The target is a beta-hydroxyacyl-ACP dehydratase from Chromatiaceae, possibly a single domain of it: MTQQASIKIPADHPAFTGHFPGRPILPGVVLLDEAARCIAGALSLGPEPLWEISRLKFLRPALPGDQLDLRWSTTAAGDIRFRIERAGEALAEGVLRDATP

The starting binder is a 121-residue nanobody: QVQLQESGGGLVQAGGSLRLSCAASGRTSSTYSMGWFRQAPGTEREFVAAISSNGRITYYADSVKGRFTISIDKAKNTVYLQMNSLKPEDTAVYYCAAFADGFSRDSAKYWGQGTQVTVSS

Backbone model:
Amino acid sequence: MTQQASIKIPADHPAFTGHFPGRPILPGVVLLDEAARCIAGALSLGPEPLWEISRLKFLRPALPGDQLDLRWSTTAAGDIRFRIERAGEALAEGVLRDATP
Amino acid sequence: QVQLQESGGGLVQAGGSLRLSCAASGRTSSTYSMGWFRQAPGTEREFVAAISSNGRITYYADSVKGRFTISIDKAKNTVYLQMNSLKPEDTAVYYCAAFADGFSRDSAKYWGQGTQVTVSS
């Protein structure tokens, strides 16, 4: 079953500081962390799961003020396939696995 | 400026284990995601493993999944690579990297000097 959520990237997100002067972009790992938190909340996983990533692509950077669409589905093996888009264009996609001990 | 210093390399027999360390220092060093690449003679430097700065996201090359574990000690600003079940194919110079963005070789902003790992049959 495919699930979805919206992610708003605040224009004043702290991760833009120094990254980069005159050209703010959200670090790709920060974007992953935003998506993983959203998925963890939707699935009622405990606080701060440990994630292992497979099949990761960063296609476009997220920018200040972006409104992003996050979609994900859980495989039969329990892995989570996700895709993050801005107006239909992919920013990132990959597979997460909850590796919390 | 971020400086990276690797340690823990050496000679080990196939099936053995080693633990590599990478200490990061310098202004803003704690904000970078960190990882490991390796390079064998006559090959390109290849991705091994990476970990986010908060320690909650890990990523492994397929060739090392299940054998290698990356971790971080945030208090020491040090990243570790525990390498188990080593194979002769794992022989390489292992480089620590700090990433400006993502986990790719092209997003690595700072590199260590490398530490040799040699796995004998």

Numbering is sequential along each chain, with no antibody scheme applied. All structures and binding changes here are computed predictions, not experimental observations.

The binder's CDR2 lies along a target strand, with Arg56 and Thr58 making backbone hydrogen bonds to the target's Trp51 and Ile53. Binder Arg56 also forms a salt bridge with target Glu48, and binder Ile57 rests against target Leu32, Asp33 and Ile53. CDR3 reaches the target's His19, Pro27 to Val29, and Leu56. Each mutant is built on and compared with the incumbent, the best design so far.

Problem. Does p.Arg56Gln + p.Thr58Val disrupt the binder's association with the target?

Solution. No, predicted association is promoted, and this mutant becomes the incumbent. Gln56 trades the salt bridge for a hydrogen bond to the backbone of target Pro47. Val58 keeps the strand pairing and, with a methyl replacing the hydroxyl, packs against target Glu52. Binder Ser52 also gains a hydrogen bond to target Asp33. The salt bridge appears dispensable, though neither swap can be credited alone.

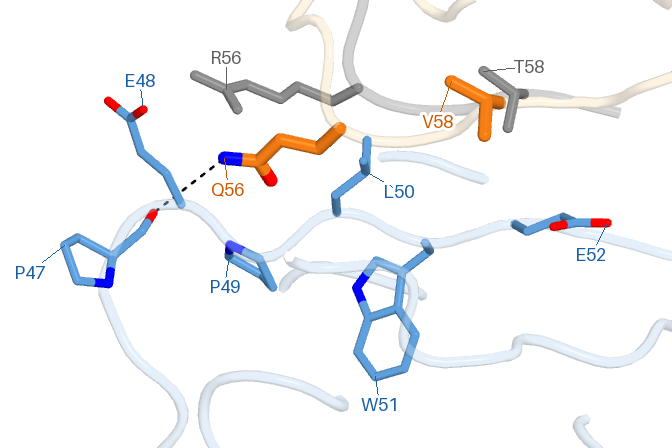
The p.Arg56Gln + p.Thr58Val swaps beside target Pro47 to Glu52, with old side chains gray, new ones orange and target residues blue. In every panel, a dashed line is a polar contact in that particular model; a bond that most other predictions lack is treated as absent in the text.

Problem. Could you tell me whether p.Asp101Tyr + p.Lys109Leu improves this binder's affinity for the target?

Solution. No, predicted affinity drops. Binder Asp101 hydrogen-bonded to the backbone of target Gly28, whereas the bulkier Tyr101 reaches target Phe58, Arg60 and Pro61. Leu109 meets target Phe20, and binder Ala100 shifts its backbone bond from target His19 to Gly28. The added hydrophobic contact may not repay this rearrangement of CDR3.

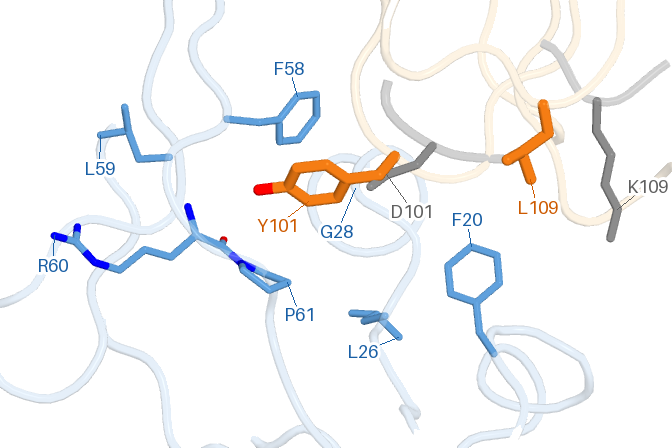
The p.Asp101Tyr + p.Lys109Leu swaps with target Phe20, Gly28 and Phe58 to Pro61.

Problem. Identify the impact of p.Ser52Gly + p.Val58Ile on binding strength.

Solution. Predicted binding strength decreases. Ile58 preserves the strand pairing and adds contact with target Leu50, but Gly52 has no side chain to hydrogen-bond to target Asp33. That loss is a plausible cause, although the isoleucine may also contribute.

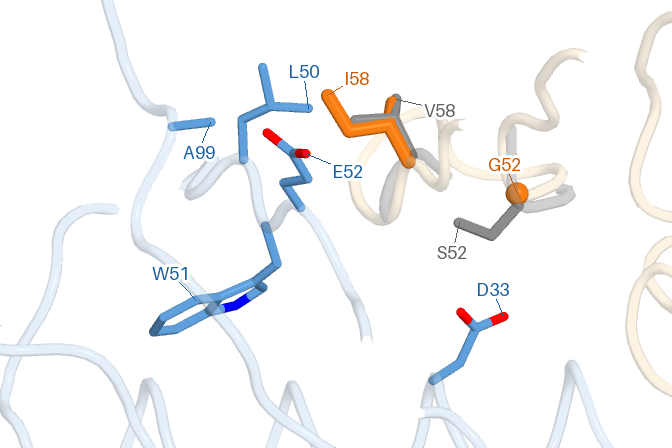
The p.Ser52Gly + p.Val58Ile swaps with target Asp33 and Leu50 to Glu52.

Problem. Summarise the binding consequence of p.Ser33Thr + p.Asn54Gly.

Solution. Reduced binding is predicted. Thr33 touches target Val29 just as serine did. Binder Asn54 only grazed target Asp33 and Arg37, while Gly54 offers Asp33 a backbone hydrogen bond. These contacts do not explain the decline.

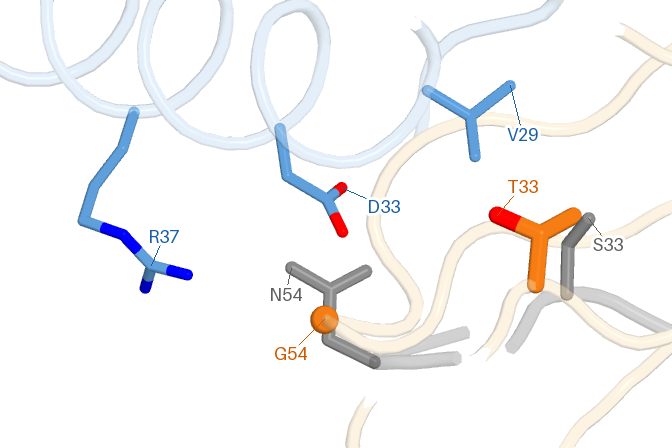
The p.Ser33Thr + p.Asn54Gly swaps with target Val29, Asp33 and Arg37.

Problem. If you tried p.Ser52His, what outcome for binding would you anticipate?

Solution. A predicted improvement, giving a new incumbent. Serine hydrogen-bonded to target Asp33; histidine packs against both Asp33 and Val29 and bonds to the Val29 backbone. Binder Tyr32 also settles onto target Pro27, Val29 and Val30. A compact polar ring seems to fill this partly greasy, partly charged site well enough to outweigh losses elsewhere, including the salt bridge from binder Lys65 to target Glu52.

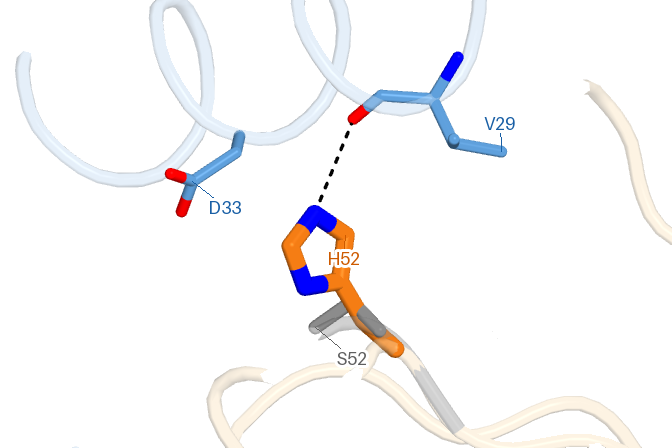
The p.Ser52His swap with target Val29 and Asp33.

Problem. Does p.Val58Ser disrupt the binder's association with the target?

Solution. Yes, predicted association is severely disrupted, and no reliable docking arrangement emerges. Binder Val58 paired with target Trp51 and Ile53 while packing against Glu52. Serine has the same backbone atoms but is smaller, polar and less inclined to form a strand, so the side chain probably helps hold that pairing in place.

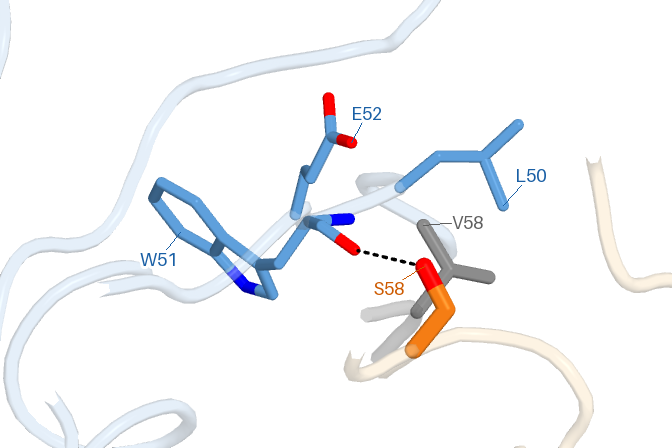
The p.Val58Ser swap with target Leu50, Trp51 and Glu52.

Problem. Please tell me whether p.Gln56Ile + p.Val58Lys improves affinity.

Solution. No, predicted affinity drops sharply, and the binder cannot be placed with confidence. Both swaps alter residues that paired with the target strand. Lysine might seem a natural partner for target Glu52, but its long, charged chain may support the pairing poorly. The share due to Ile56 is unknown.

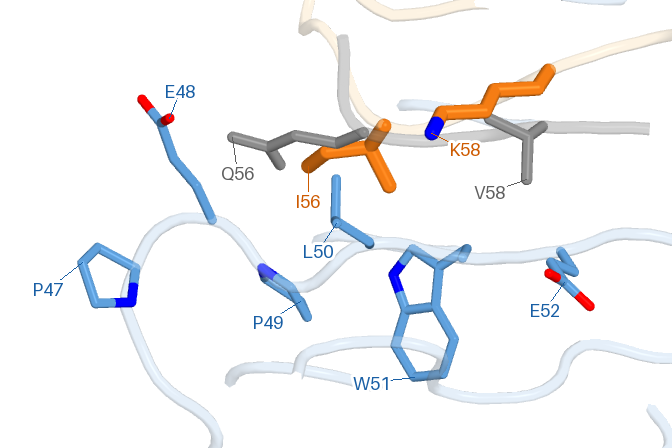
The p.Gln56Ile + p.Val58Lys swaps with target Pro47 to Glu52.

Problem. Identify the impact of p.Tyr32Val + p.Val58Ile on binding strength.

Solution. Predicted binding strength decreases greatly. Val32 still meets target Pro27, Val29 and Val30 but lacks tyrosine's reach to Ala15, and binder His52 loses its bond to the Val29 backbone. Ile58 again adds target Leu50. Removing the aromatic ring may be costly, but isoleucine has now featured in both this and an earlier weaker mutant.

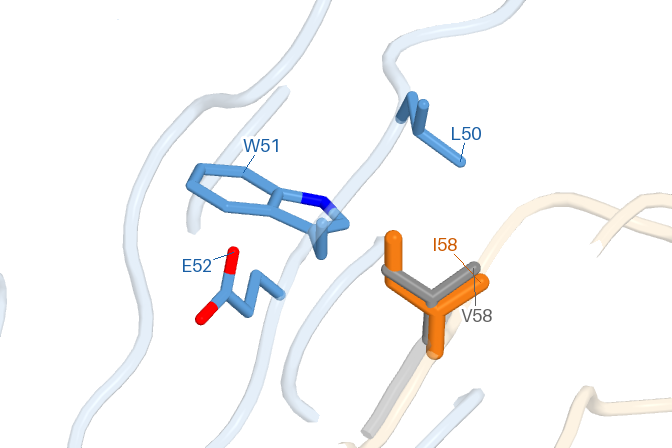
The p.Val58Ile swap with target Leu50, Trp51 and Glu52.

Problem. Summarise the binding consequence of p.Ser33Ala + p.Gln56Ser.

Solution. Enhanced binding is predicted, and both swaps are carried forward. Binder position 33 has no lasting target contact before or after. Ser56 leaves target Glu48 and hydrogen-bonds to target Asp33, keeping its backbone bond to Trp51. Binder Asp101 gains backbone pairing with target Gly28 and Val29, although binder His52 loses its Val29 hydrogen bond. Better seating of CDR3 may be part of the gain.

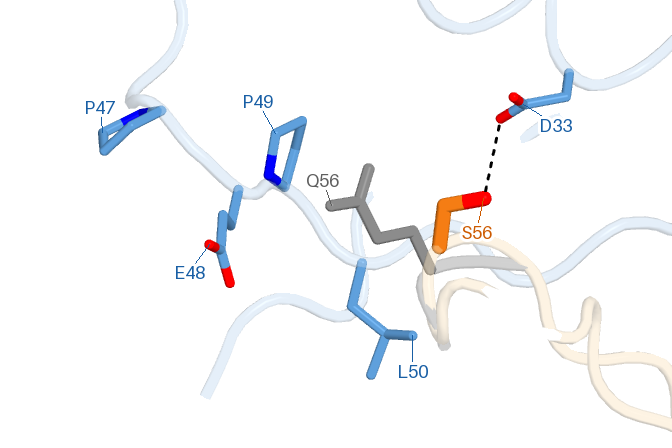
The p.Gln56Ser swap with target Asp33 and Pro47 to Leu50.

Problem. What would you anticipate for binding if you tried p.Ser104Gly?

Solution. A predicted decline. Neither residue makes lasting contact with the target, so the interface offers no direct explanation. Glycine may make CDR3 more flexible and costlier to order on binding.

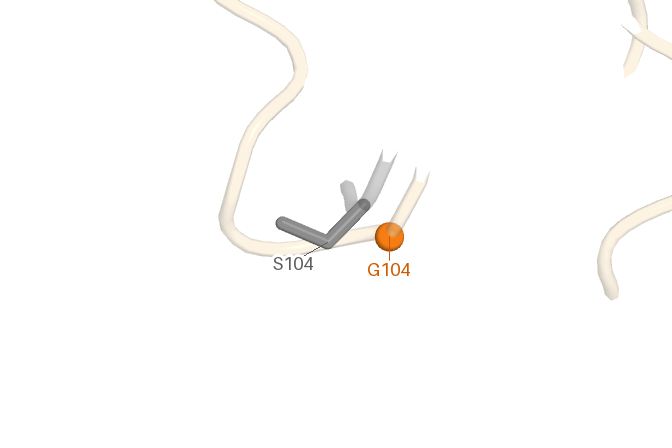
The p.Ser104Gly swap, with no target residue near enough to be drawn.

Problem. Does p.His52Tyr + p.Ser56Met disrupt association with the target?

Solution. Yes, predicted association is badly disrupted. Tyr52 meets target Val29 and Asp33 as histidine did, while Met56 exchanges the Asp33 hydrogen bond for contact with target Pro49. Binder Asp101 loses its backbone pairing with target Gly28 and Val29. The larger side chains may prevent CDR2 and CDR3 from seating together.

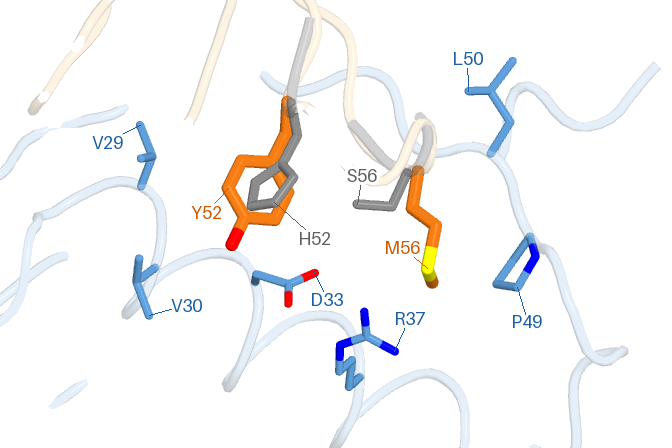
The p.His52Tyr + p.Ser56Met swaps with target Val29, Val30, Asp33, Arg37, Pro49 and Leu50.

Problem. Can you say whether p.His52Tyr + p.Ile57Glu improves affinity?

Solution. No, predicted affinity falls steeply, leaving no trustworthy model of the complex. Binder Ile57 lay against target Leu32, Asp33 and Ile53, so glutamate would put a negative charge among hydrophobic residues and beside another acid. That looks unfavorable, but Tyr52, shared with the previous mutant, is also suspect.

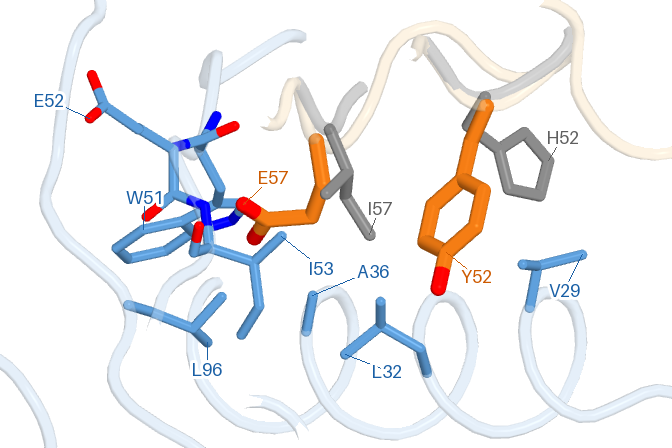
The p.His52Tyr + p.Ile57Glu mutant laid onto the earlier design's pose, near target Val29, Leu32, Ala36 and Trp51 to Ile53.

Problem. Identify the impact of p.Ser56Gly + p.Ala100Thr on binding strength.

Solution. Predicted binding strength is essentially unaffected, so the incumbent stays. Gly56 keeps the backbone bond to target Trp51 but loses the bond to Asp33. Thr100 makes a backbone hydrogen bond to target His19, which alanine only brushed. The effects may cancel, or both may be small.

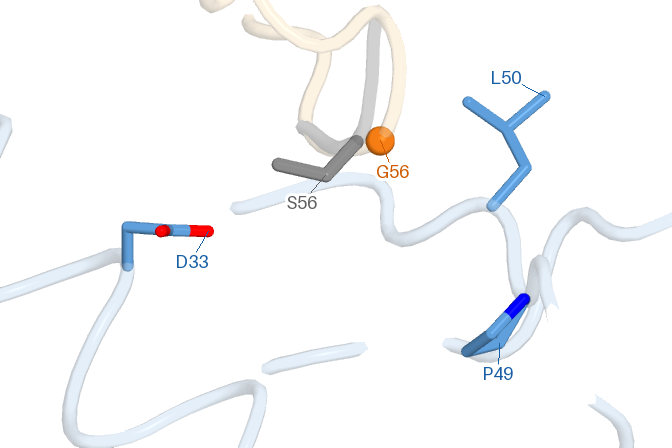
The p.Ser56Gly swap with target Asp33, Pro49 and Leu50.

Problem. Summarise the binding consequence of p.Thr31Ile + p.Val58Thr.

Solution. Greatly reduced binding is predicted, with no dependable placement of the binder. Binder Thr31 had no lasting target contact, so suspicion falls on losing Val58, as with the serine swap. Yet threonine did pair with the target strand in the starting design, so its cost may depend on context, and Ile31 is not cleared.

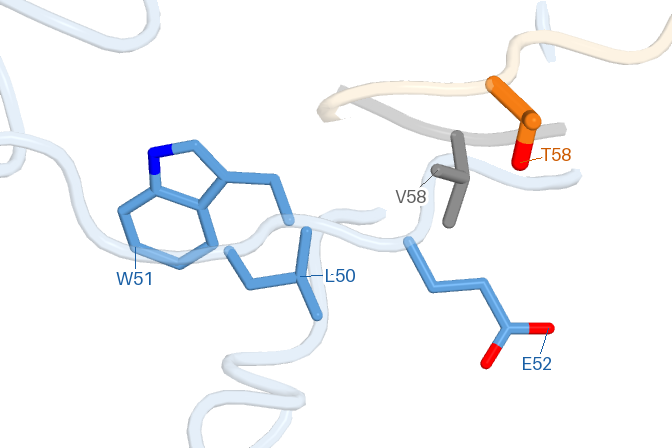
The p.Val58Thr swap with target Leu50, Trp51 and Glu52.

Problem. If you tried p.Val58Phe + p.Tyr59Met, what would you anticipate for binding?

Solution. A predicted decline. Phe58 keeps the strand pairing and spreads over target Trp51, Glu52 and Ala99, while Met59 touches target Ile53 as tyrosine did. Binder Tyr60 loses its packing against target Glu52, although binder Lys65 regains its salt bridge there. The phenyl ring may crowd its neighbors, or the Tyr59 ring may be missed.

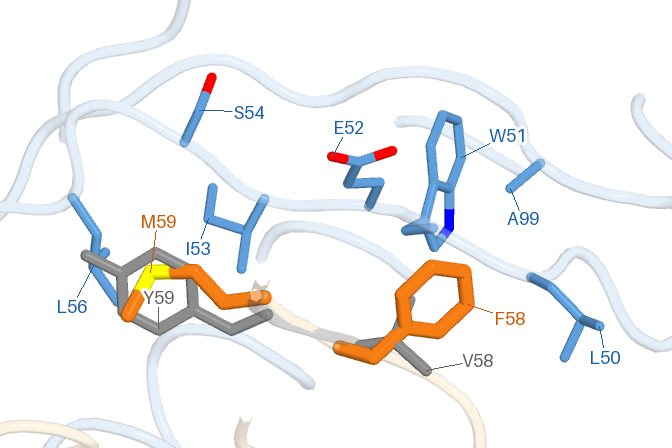
The p.Val58Phe + p.Tyr59Met swaps with target Leu50 to Ser54, Leu56 and Ala99.

Problem. Does p.Ser56His + p.Gly102Asp disrupt association with the target?

Solution. No, predicted association is about the same, and the incumbent is retained. His56 gives up target Asp33 but packs against Glu48 and Pro49, bonds to the Pro49 backbone and stays paired with Trp51. Asp102 rests on target Phe58, which glycine scarcely reached. Binder position 56 seems able to do without the Asp33 bond, at least alongside this CDR3 swap.

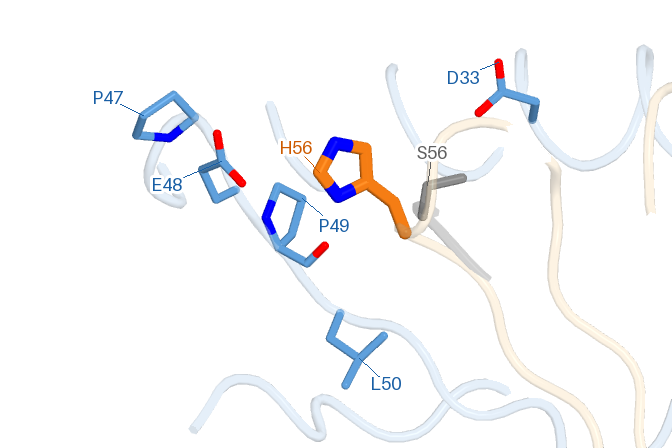
The p.Ser56His swap with target Asp33 and Pro47 to Leu50.

Problem. I'd be obliged to know whether p.Ala100Thr + p.Gly102Asn improves affinity.

Solution. Yes, predicted affinity improves, and this mutant becomes the incumbent. Thr100 makes its backbone bond to target His19 and Asn102 packs against target Phe58, while binder Tyr32 loses contact with target Val29. Similar gains appeared separately in the two neutral mutants, each of which also replaced Ser56. Combining them while keeping serine may explain the benefit, but neither swap is tested alone.

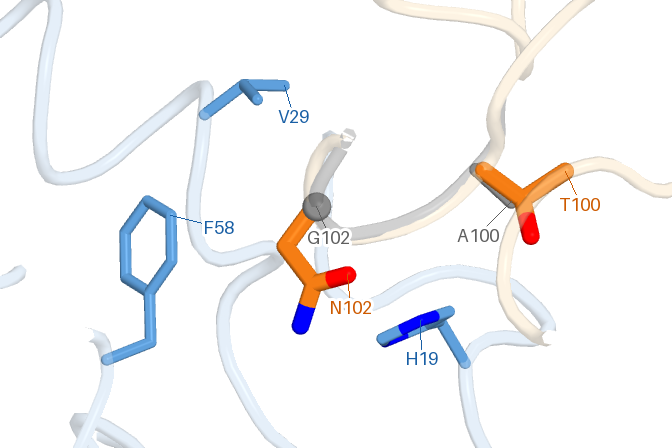
The p.Ala100Thr + p.Gly102Asn swaps with target His19, Val29 and Phe58.

That mutant is the best design overall, with a confidently modelled interface and predicted binding far better than at the start. It carries p.Ser33Ala + p.Ser52His + p.Arg56Ser + p.Thr58Val + p.Ala100Thr + p.Gly102Asn.

Its sequence is: QVQLQESGGGLVQAGGSLRLSCAASGRTSSTYAMGWFRQAPGTEREFVAAIHSNGSIVYYADSVKGRFTISIDKAKNTVYLQMNSLKPEDTAVYYCAAFTDNFSRDSAKYWGQGTQVTVSS

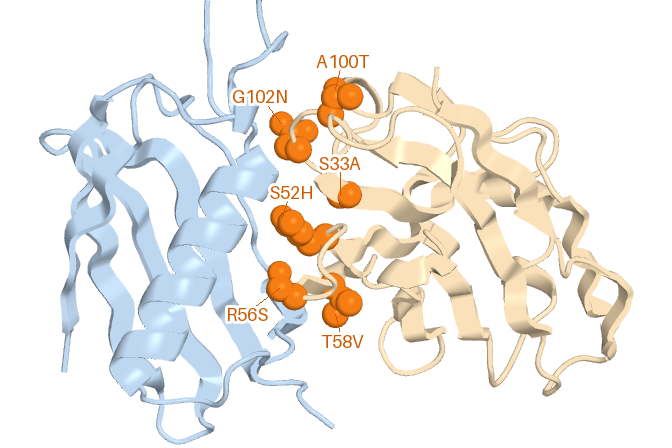
The whole final complex, with the target pale blue, the binder pale orange and side chains that differ from the start as orange spheres.

For this target, the predictions favor a CDR2 that pairs backbone to backbone with the strand at Trp51 and Ile53. Binder position 58 is best served by small, branched, nonpolar valine: serine alone is very damaging, and every other replacement for valine appears in a weaker mutant. Beside it, the favored design keeps hydrophobic Ile57 against target Leu32 and Ile53, with aromatic Tyr59 and Tyr60 along the strand. Around target Val29 and Asp33, it places a compact histidine at binder position 52 and polar Asn54 and Ser56, though position 56 allows some variety.

The predictions also favor keeping binder Tyr32 over target Ala15, Pro27 and Val30. In CDR3, they favor Thr100 at target His19, Asp101 at the Gly28 and Val29 backbone, Asn102 on Phe58, and Phe103 on Val29 and Leu56. They argue against glycine at binder position 104 and, on the weaker evidence of paired swaps, against tyrosine or glycine at 52, an acid at 57, a small residue at 32 and a bulky ring at 101. Added contact or a salt bridge is no guarantee of stronger predicted binding; a snug fit that preserves the backbone pairing appears to matter more.